The target is a DUF6457 domain-containing protein from Actinomycetes.

Target sequence: MRGDETEKMAAMNRWLDAVCAELEVDRSVMDANSAALLRLISDVAHGPSRPGAPLTAFLVGLAGASAPGPAAPAVGERIEKVSRLVESWPGAGAPA

Starting antibody Fv, with VH and VL each numbered sequentially: VH: EVKLVESGEGLVKPGGSLKLSCAASGFTLEDSYTSWVRQTPEKRLDWVAYIGRERRLIYYADTVKGRFTISRDNARNTLYLQMSSLKSEDTAMYYCTREMGYYIDDEGAVWGTGTTVTVSS VL: DIVMTQSQKFMSTSVGDRVSVTCKASQNLLDDVAWYQQKSGQSPKVVIYSASNRYSGVPDRFTGSGSGTDFTLTISNVQSEDLAEYFCHQDFTQLRTFGGGTKLEIK

Here is the predicted structure of the unmutated complex.
């Protein structure tokens, strides 16, 4: 039971259930990674690039799907990789 | 109650230094995206510097890069702006701000009440 | 740097009127524009974010519109408490920038 889930989180999870059903994706990849991915995308939007934030999520998923082995840990590892890239990203005024 | 309160106002001569502080209450700066923004006497708003949460990125406006340093003391929940090589163009009301969260219900935007820096001969 | 241009520095209107404040960006920003209201003696407050979304507690008479390079804040049924300066703002890139501001005067 998700007793601490807000109404927006509940709505998000209902939407993700439907998306996973439509695309035939195991829900476990989102169960394992959604919190970390949401934090990463927020960091990207506030820092390196706001429009790049949702595109980063797409690339993490693409790279995770291409990796051998179970999807949930593969995606998690790529989230951590990109998190380190954000941390080291050059400051304002540097060419992208 | 979520609050940001700036301090460290001063009158300094060109070339001088000044350190501004911003005390946060009701939320944790370590988990937030925060900036300094200044308002000139002509009422123009200039973003000055930014520090991200935990795994930090730090950005500066070109006009202050190399002269100003943003930093955060997590234990004191306080944001700082160290200013050096001050110019008359740096005269402004300085606000610290928390950016609105990317997910609308995360956290709201917050602005402090401001602190004045005057740079004149 | 992304330049945000508010071509009107002052606008004068009457209670009950409809007024539009415009902002032009030097490049396509998608919808990454916010509008700030600053009343005399106060710090700025966000009223519109993501071009068209009202911030919590902002009256329905405030609407934001536009995308890309041309953005508009419209205040319908203007009230005396809407006397303020209005700034557009972008956070599309790392270097946040504000427009020069438009001061709304109420007769």
């Amino acid at each position: 039971m998700r007793g601490d889930e807000t109404e927006k989180m509940a709505a998000m999870n209902r939407w993700l259930d439907a998306v996973c059903a439509e695309l035939e994706v195991d829900r476990s990849v989102m169960d394992a990674n959604s919190a970390a991915l949401l934090r990463l995308i927020s960091d990207v939007a506030h820092g390196p690039s706001r429009p790049g934030a949702p595109l980063t999520a797409f690339l993490v998923g693409l790279a995770g799907a291409s990796a051998p082995g179970p999807a949930a840990p593969a995606v998690g590892e790529r989230i951590e990789k990109v998190s380190r890239l954000v941390e080291s990203w050059p400051g304002a005024g540097a060419p992208a | 109650e979520v609050k940001l309160v700036e301090s460290g106002e001063g009158l300094v001569k060109p070339g001088g230094s000044l350190k501004l502080s911003c005390a946060a209450s009701g939320f944790t700066l370590e988990d937030s995206y925060t900036s300094w923004v200044r308002q000139t006497p002509e009422k123009r708003l200039d973003w000055v510097a930014y520090i991200g949460r935990e795994r930090r990125l730090i950005y500066y406006a070109d006009t202050v890069k190399g002269r100003f340093t943003i930093s955060r003391d997590n234990a004191r929940n306080t944001l700082y702006l160290q200013m050096s090589s001050l110019k008359s163009e740096d005269t402004a009301m300085y606000y610290c701000t928390r950016e609105m969260g990317y997910y609308i219900d995360d956290e709201g935007a917050v602005w402090g009440t401001g602190t004045t820096v005057t740079v004149s001969s | 740097d992304i330049v945000m241009t508010q071509s009107q520095k002052f606008m004068s209107t009457s209670v009950g009127d409809r007024v539009s404040v415009t902002c032009k960006a030097s490049q396509n920003l998608l919808d990454d524009v916010a509008w700030y209201q600053q009343k005399s003696g106060q710090s700025p407050k966000v009223v519109i974010y993501s071009a068209s979304n009202r911030y919590s507690g902002v009256p329905d008479r405030f609407t934001g519109s536009g995308s890309g390079t041309d953005f508009t804040l419209t205040i319908s049924n203007v009230q005396s408490e809407d006397l303020a300066e209005y700034f557009c703002h972008q956070d599309f890139t790392q270097l946040r920038t504000f427009g020069g501001g438009t001061k709304l005067e109420i007769k």

All structures and effects on binding described here come from computation, and none has been measured.

The first step combines VH Y102→F and VH D105→Y in CDR-H3, and predicted affinity decreases. The phenylalanine still rests against target I41 and A45, but the backbone hydrogen bond from this position to target H46 disappears. The new tyrosine touches target K8 without the salt bridge that aspartate makes. Either polar loss could contribute, and the starting design is kept.

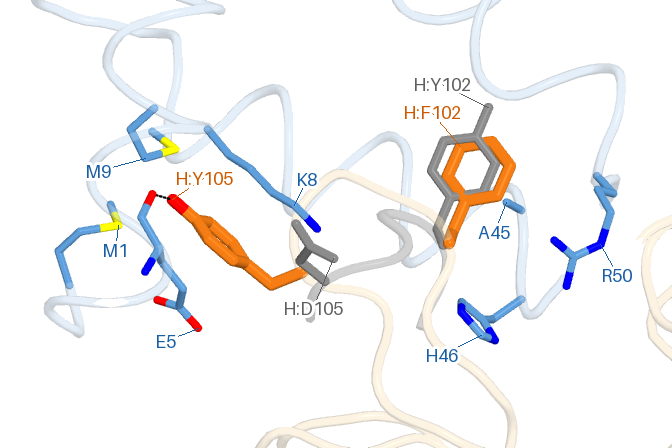
VH Y102→F and VH D105→Y, with old side chains in gray, new ones in orange and target residues, including K8, H46 and R50, in blue. The close-ups each come from a single predicted structure, whose polar contacts are dashed; only those that persist from model to model count as bonds in the text.

Pairing VH Y33→R in CDR-H1 with VL L95→F in CDR-L3 is predicted to be damaging. The original tyrosine hydrogen-bonds to target S42 and D43 and lies against H46, while the leucine touches target A92. The mutant cannot be placed reliably on the target, so its contacts offer no explanation.

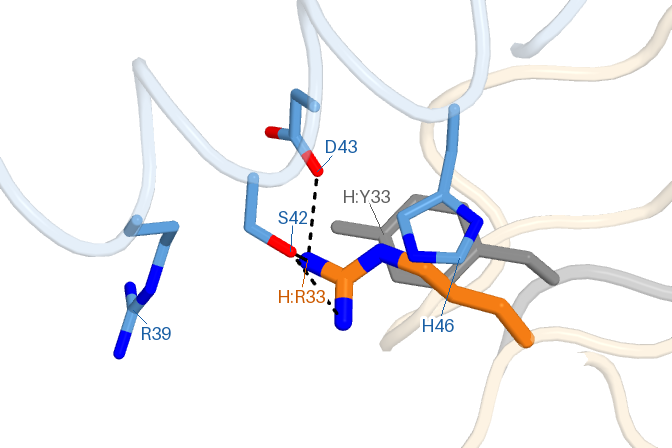
VH Y33→R with target R39, S42, D43 and H46.

With VH Y59→R in CDR-H2 and VL L95→V, the predicted effect is negative. Arginine gives up the tyrosine's contact with target G47 and hydrogen-bonds to the backbone of target P90. The shorter valine loses hold of target A92, and VH Y33 lets go of target S42. The new hydrogen bonds, including two from VH R53, apparently do not make up for these losses.

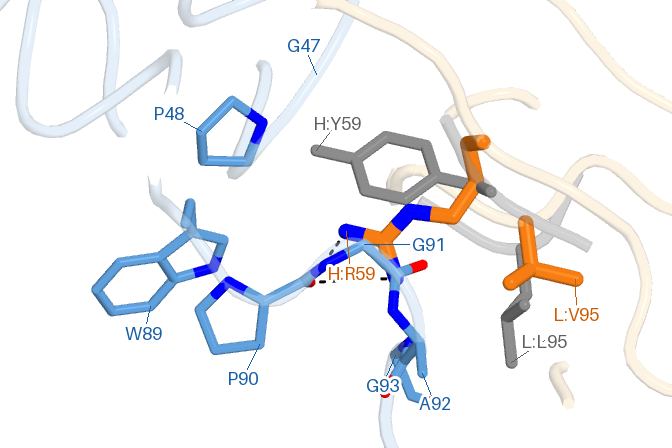
VH Y59→R and VL L95→V with target G47, P90, G91 and A92.

The next step, VH G101→D in CDR-H3 with VL R96→T in CDR-L3, gives a much poorer predicted binder. Both original residues sit by target H46: the glycine grazes it and the arginine hydrogen-bonds to its backbone. No dependable model of the mutant complex emerges, so crowding at the glycine site and loss of the arginine's bond are only possibilities.

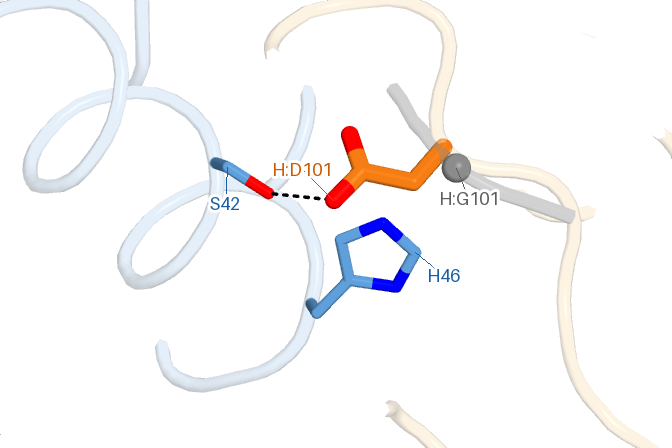
VH G101→D with target S42 and H46.

When VH M100→E in CDR-H3 joins VL L95→P and VL R96→Y, predicted affinity falls. The glutamate's backbone gains a hydrogen bond to target H46, but the tyrosine does not reproduce the arginine's bond, and proline loses the contact with target A92. The binder shifts, and VH E99 and VH Y102 also lose their bonds to H46. A thinner network around this histidine is a plausible cause.

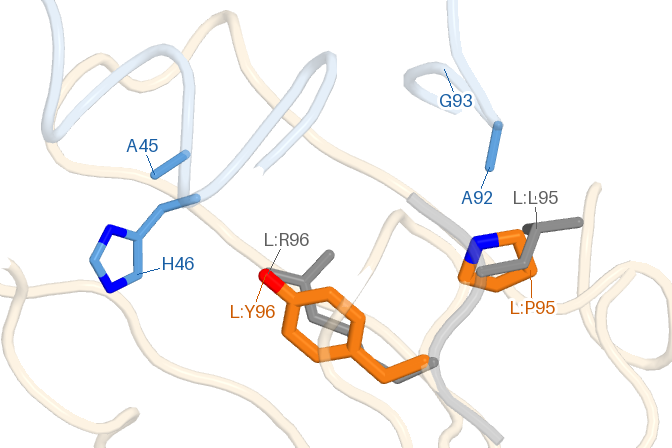
VL R96→Y and VL L95→P with target A45, H46, A92 and G93.

VH Y33→W, VH Y59→E and VH Y102→F together have a negative predicted effect. This step replaces a tyrosine in each VH CDR, and between them the three cover much of the target stretch from I41 to G47. The mutant's placement is too uncertain to show which replacement matters.

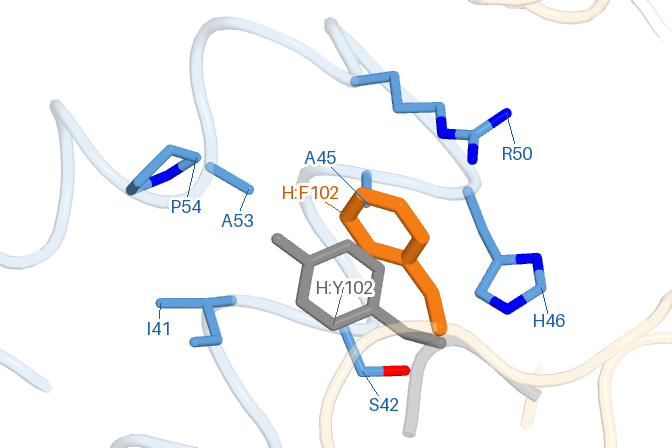
VH Y102→F with target I41, S42, A45, H46 and R50.

Combining VH Y33→N with VH R55→E in CDR-H2 yields a poorer predicted binder. Asparagine still touches target H46 but lacks the tyrosine's hydrogen bonds and packing with target S42 and D43, suggesting that a polar group needs enough reach here. Glutamate loses the arginine's contact with target E87, which may repel it.

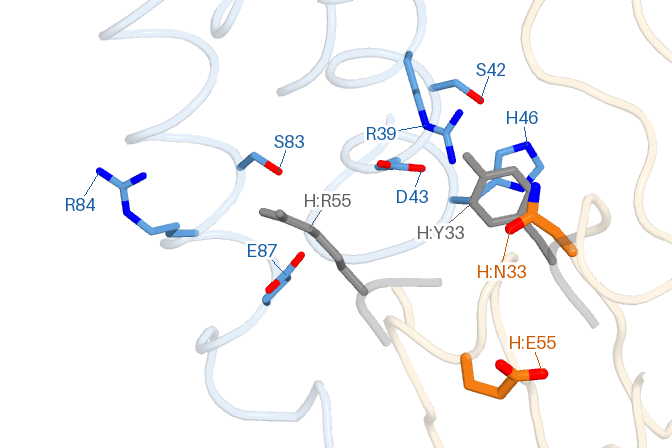
VH Y33→N and VH R55→E with target S42, D43, H46 and E87.

VH Y33→R returns alongside VH R55→L, and predicted affinity decreases sharply. The pair removes the ring that lies on target S42, D43 and H46, as well as the positive charge beside target E87. Arginine might be unwelcome near target R39, but there is no trustworthy structure against which to check that idea.

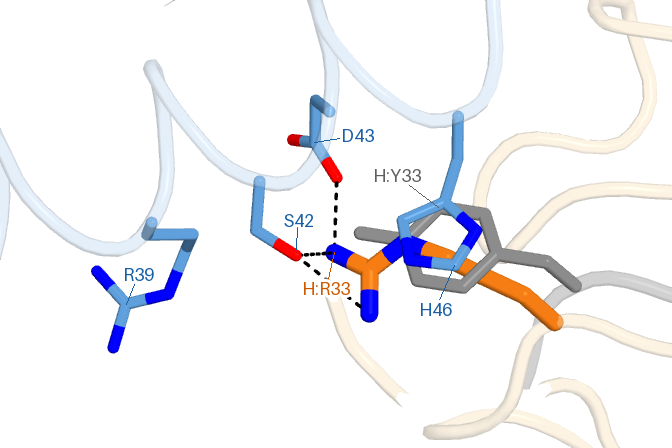
VH Y33→R beside target R39, S42, D43 and H46.

The trio of VH Y33→I, VH L57→V in CDR-H2 and VL D91→T in CDR-L3 is predicted to be very damaging. Isoleucine cannot make the tyrosine's side-chain hydrogen bonds, valine shortens the residue touching target V86, and threonine lacks the charge for aspartate's salt bridge with target R50. These are chemical expectations only, as the mutant has no reliably modelled position.

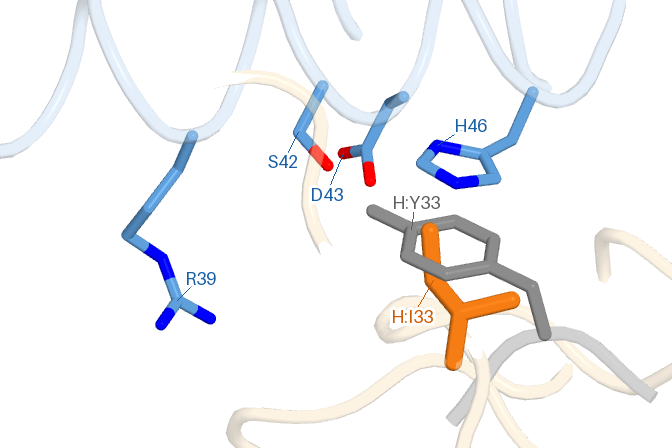
VH Y33→I with target R39, S42, D43 and H46.

For VH Y59→H with VL D91→Y and VL Q94→L, the predicted effect is negative. Histidine only brushes target G91, where tyrosine lies against both G47 and G91. The new VL tyrosine meets target R50 without a salt bridge, and leucine trades the glutamine's contacts with target P48 and A92 for one with G47. The missing charge pair and looser packing may both count.

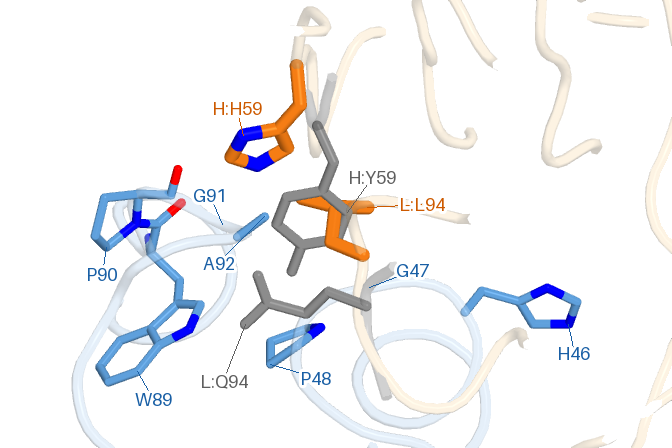
VH Y59→H and VL Q94→L with target G47, P48, G91 and A92.

VH L57→N, VL D32→S in CDR-L1 and VL T93→S in CDR-L3 come next, and predicted affinity increases. Asparagine replaces the leucine's packing against target V86 with a hydrogen bond to that residue's backbone. VL S32 retains little of the aspartate's contact with target R50, and VL position 93 has no stable contact before or after. A small amide may suit the backbone at V86, though its share cannot be separated from those of the serines. All three mutations carry forward into the best design so far.

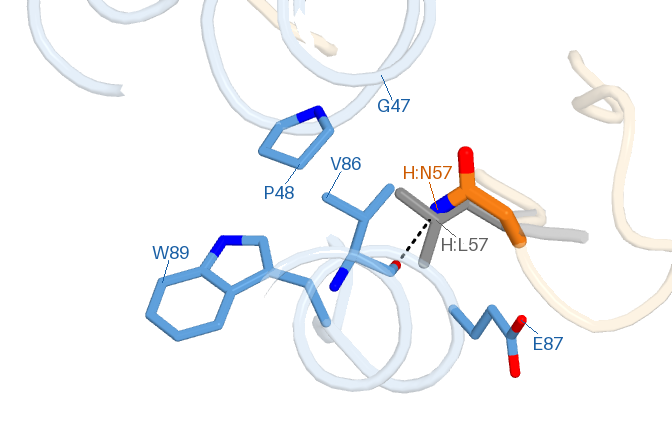
VH L57→N with target G47, V86, E87 and W89.

On this new background, VH R53→I and VH N57→R in CDR-H2 are predicted to be damaging. Isoleucine removes a positive charge close to target R39, but also the salt bridge with target D43. The incoming arginine leans on target V86 and E87 without the asparagine's hydrogen bond. The lost polar bonds seem to outweigh any relief from repulsion.

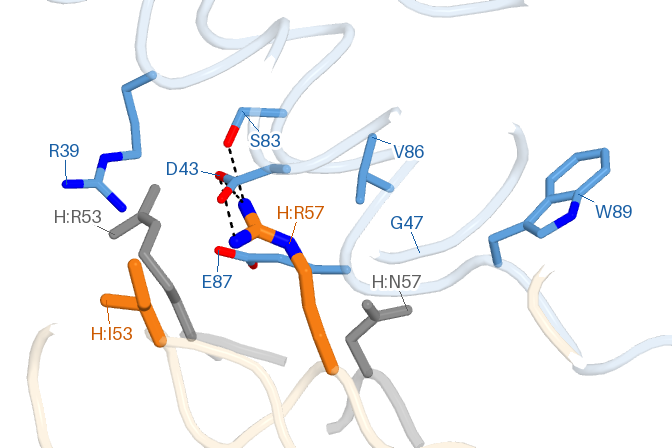
VH N57→R and VH R53→I with target R39, D43, V86 and E87.

VH Y59→R with VL F92→Y in CDR-L3 makes a far poorer predicted binder than the best design so far. Arginine exchanges packing against target G47, P90 and G91 for hydrogen bonds to the backbone of target V86 and W89. The VL tyrosine stays on target P51 and adds a backbone-to-backbone bond with R50. As in the earlier step containing VH Y59→R, VH Y33 loses its grip on target S42, so the cost may be partly indirect.

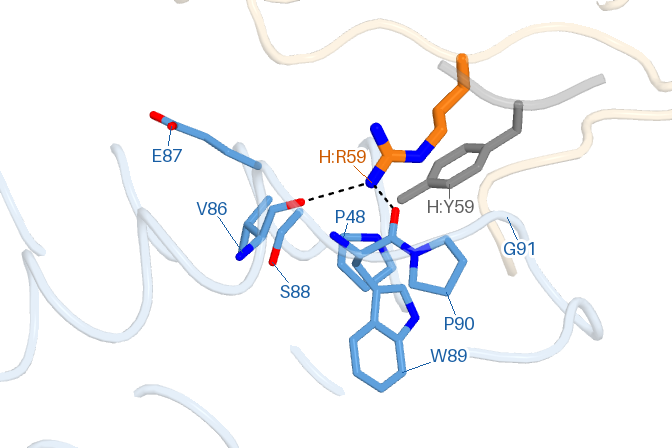
VH Y59→R with target V86, W89, P90 and G91.

Together, VH R56→G in CDR-H2 and VH A109→P in CDR-H3 are predicted to be advantageous. The arginine only skims target E87, and the alanine and both new residues make no lasting target contact. VH E54 no longer sits against the like-charged target E87, while VH N57 loses its bond to target V86. Reduced repulsion or altered loop shape could help, but the contacts give no clear explanation. Both mutations join the best design so far.

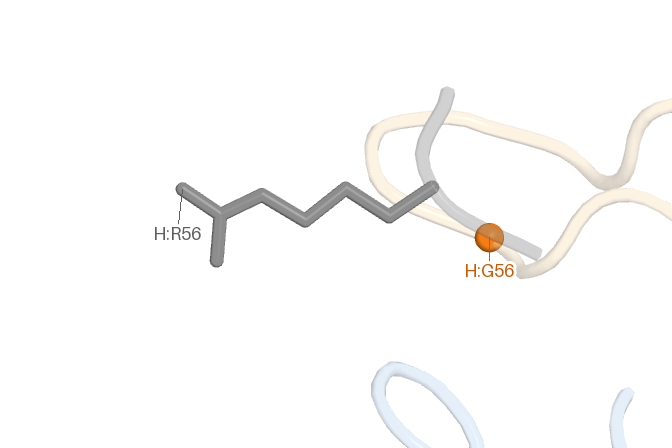
VH R56→G, with the earlier binder overlaid on the new pose and no target residue near enough to draw.

After VH Y59→F, VH G101→L and VL F92→Y, predicted affinity drops steeply. Little changes at the mutated sites: phenylalanine keeps target G47 and adds G91, leucine grazes target H46 as glycine does, and tyrosine stays on target P51. However, VH Y102 loses its packing against target I41, S42 and A45. Replacing the adjacent glycine may bend CDR-H3 away from this surface, although that mutation is not tested alone.

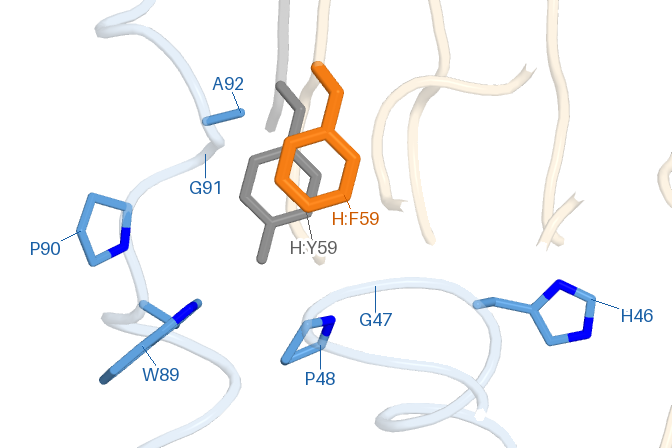
VH Y59→F with target G47, P48, P90 and G91.

The combination of VH R53→H, VH Y102→D and VL R96→Y has a strongly negative predicted effect. Histidine hydrogen-bonds to target R39 but gives up the salt bridge with D43. Aspartate bonds to target H46 and pairs with R50, leaving the patch of I41, S42 and A45 that the ring covers. The VL tyrosine keeps a bond to the target H46 backbone and adds one to R50. The binder shifts, and the added polar bonds appear to be a poor exchange for the original fit.

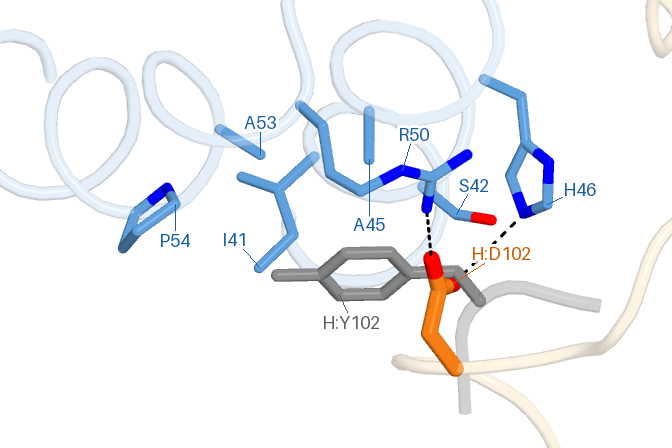
VH Y102→D with target I41, S42, A45, H46 and R50.

VH R53→K with VH E99→P in CDR-H3 is predicted to be highly damaging. Lysine keeps the positive charge yet misses the salt bridge with target D43, making only slight contact with S42. Proline loses the glutamate's hydrogen bond to target H46 and may also distort the loop, since VH Y103 no longer bonds to the backbone of target L38.

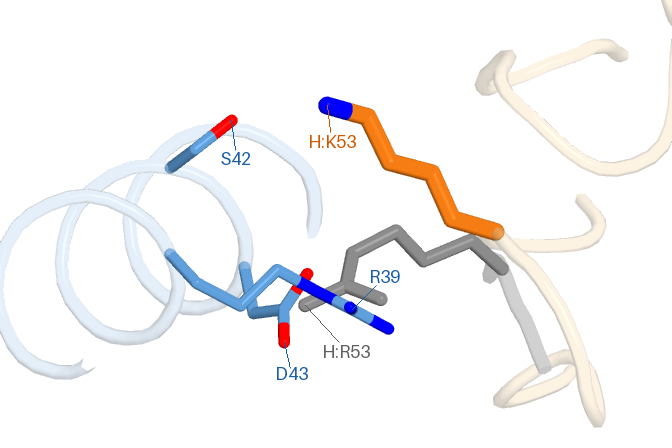
VH R53→K with target R39, S42 and D43.

The best design overall carries VH R56→G, VH L57→N, VH A109→P, VL D32→S and VL T93→S. It is a far better predicted binder than the starting Fv, and its interface is modelled with moderate confidence.

Final sequence: VH: EVKLVESGEGLVKPGGSLKLSCAASGFTLEDSYTSWVRQTPEKRLDWVAYIGRERGNIYYADTVKGRFTISRDNARNTLYLQMSSLKSEDTAMYYCTREMGYYIDDEGPVWGTGTTVTVSS VL: DIVMTQSQKFMSTSVGDRVSVTCKASQNLLDSVAWYQQKSGQSPKVVIYSASNRYSGVPDRFTGSGSGTDFTLTISNVQSEDLAEYFCHQDFSQLRTFGGGTKLEIK

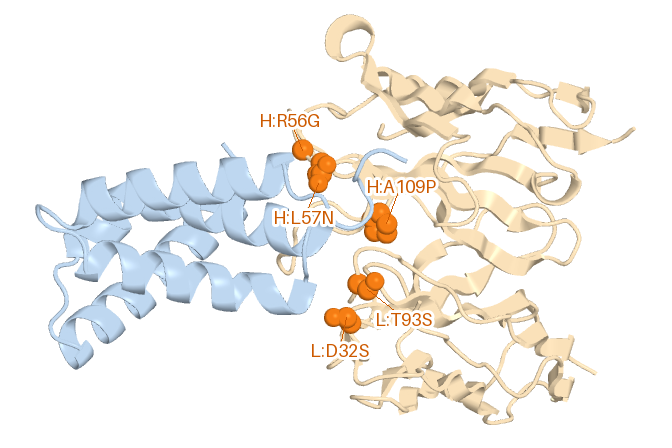
The whole final complex, with the target in pale blue, the binder in pale orange and side chains that differ from the start as orange spheres.

The predictions favor a binder that preserves its fit along target L38 to P51, although every step combines mutations and preferences at single positions are therefore inferred. Target H46 is central, with hydrogen bonds from the acidic VH E99 and, at its backbone, from VL R96. Tyrosines suit the surface around it: VH Y33 bonds to target S42 and D43, VH Y102 covers target I41, S42 and A45, VH Y50 and VH Y59 meet target G47, and VH Y103 holds target L38. Two charge pairs flank this core, VH R53 with target D43 and VL D91 with target R50. The ring of VL F92 rests on target P51, and the amide-bearing VL Q94 bonds to the backbone of target P48 and A92.

The predictions disfavor combinations that replace VH Y33, Y59 or Y102, break either charge pair, weaken the bonds to target H46 or add a side chain at VH G101. Even conservative swaps, such as lysine for VH R53 or tyrosine for VL F92, appear only in poorer predicted binders. The predicted gains come from mutations at the edge of the interface or outside it, mostly to small, uncharged residues, that leave the core side chains in place.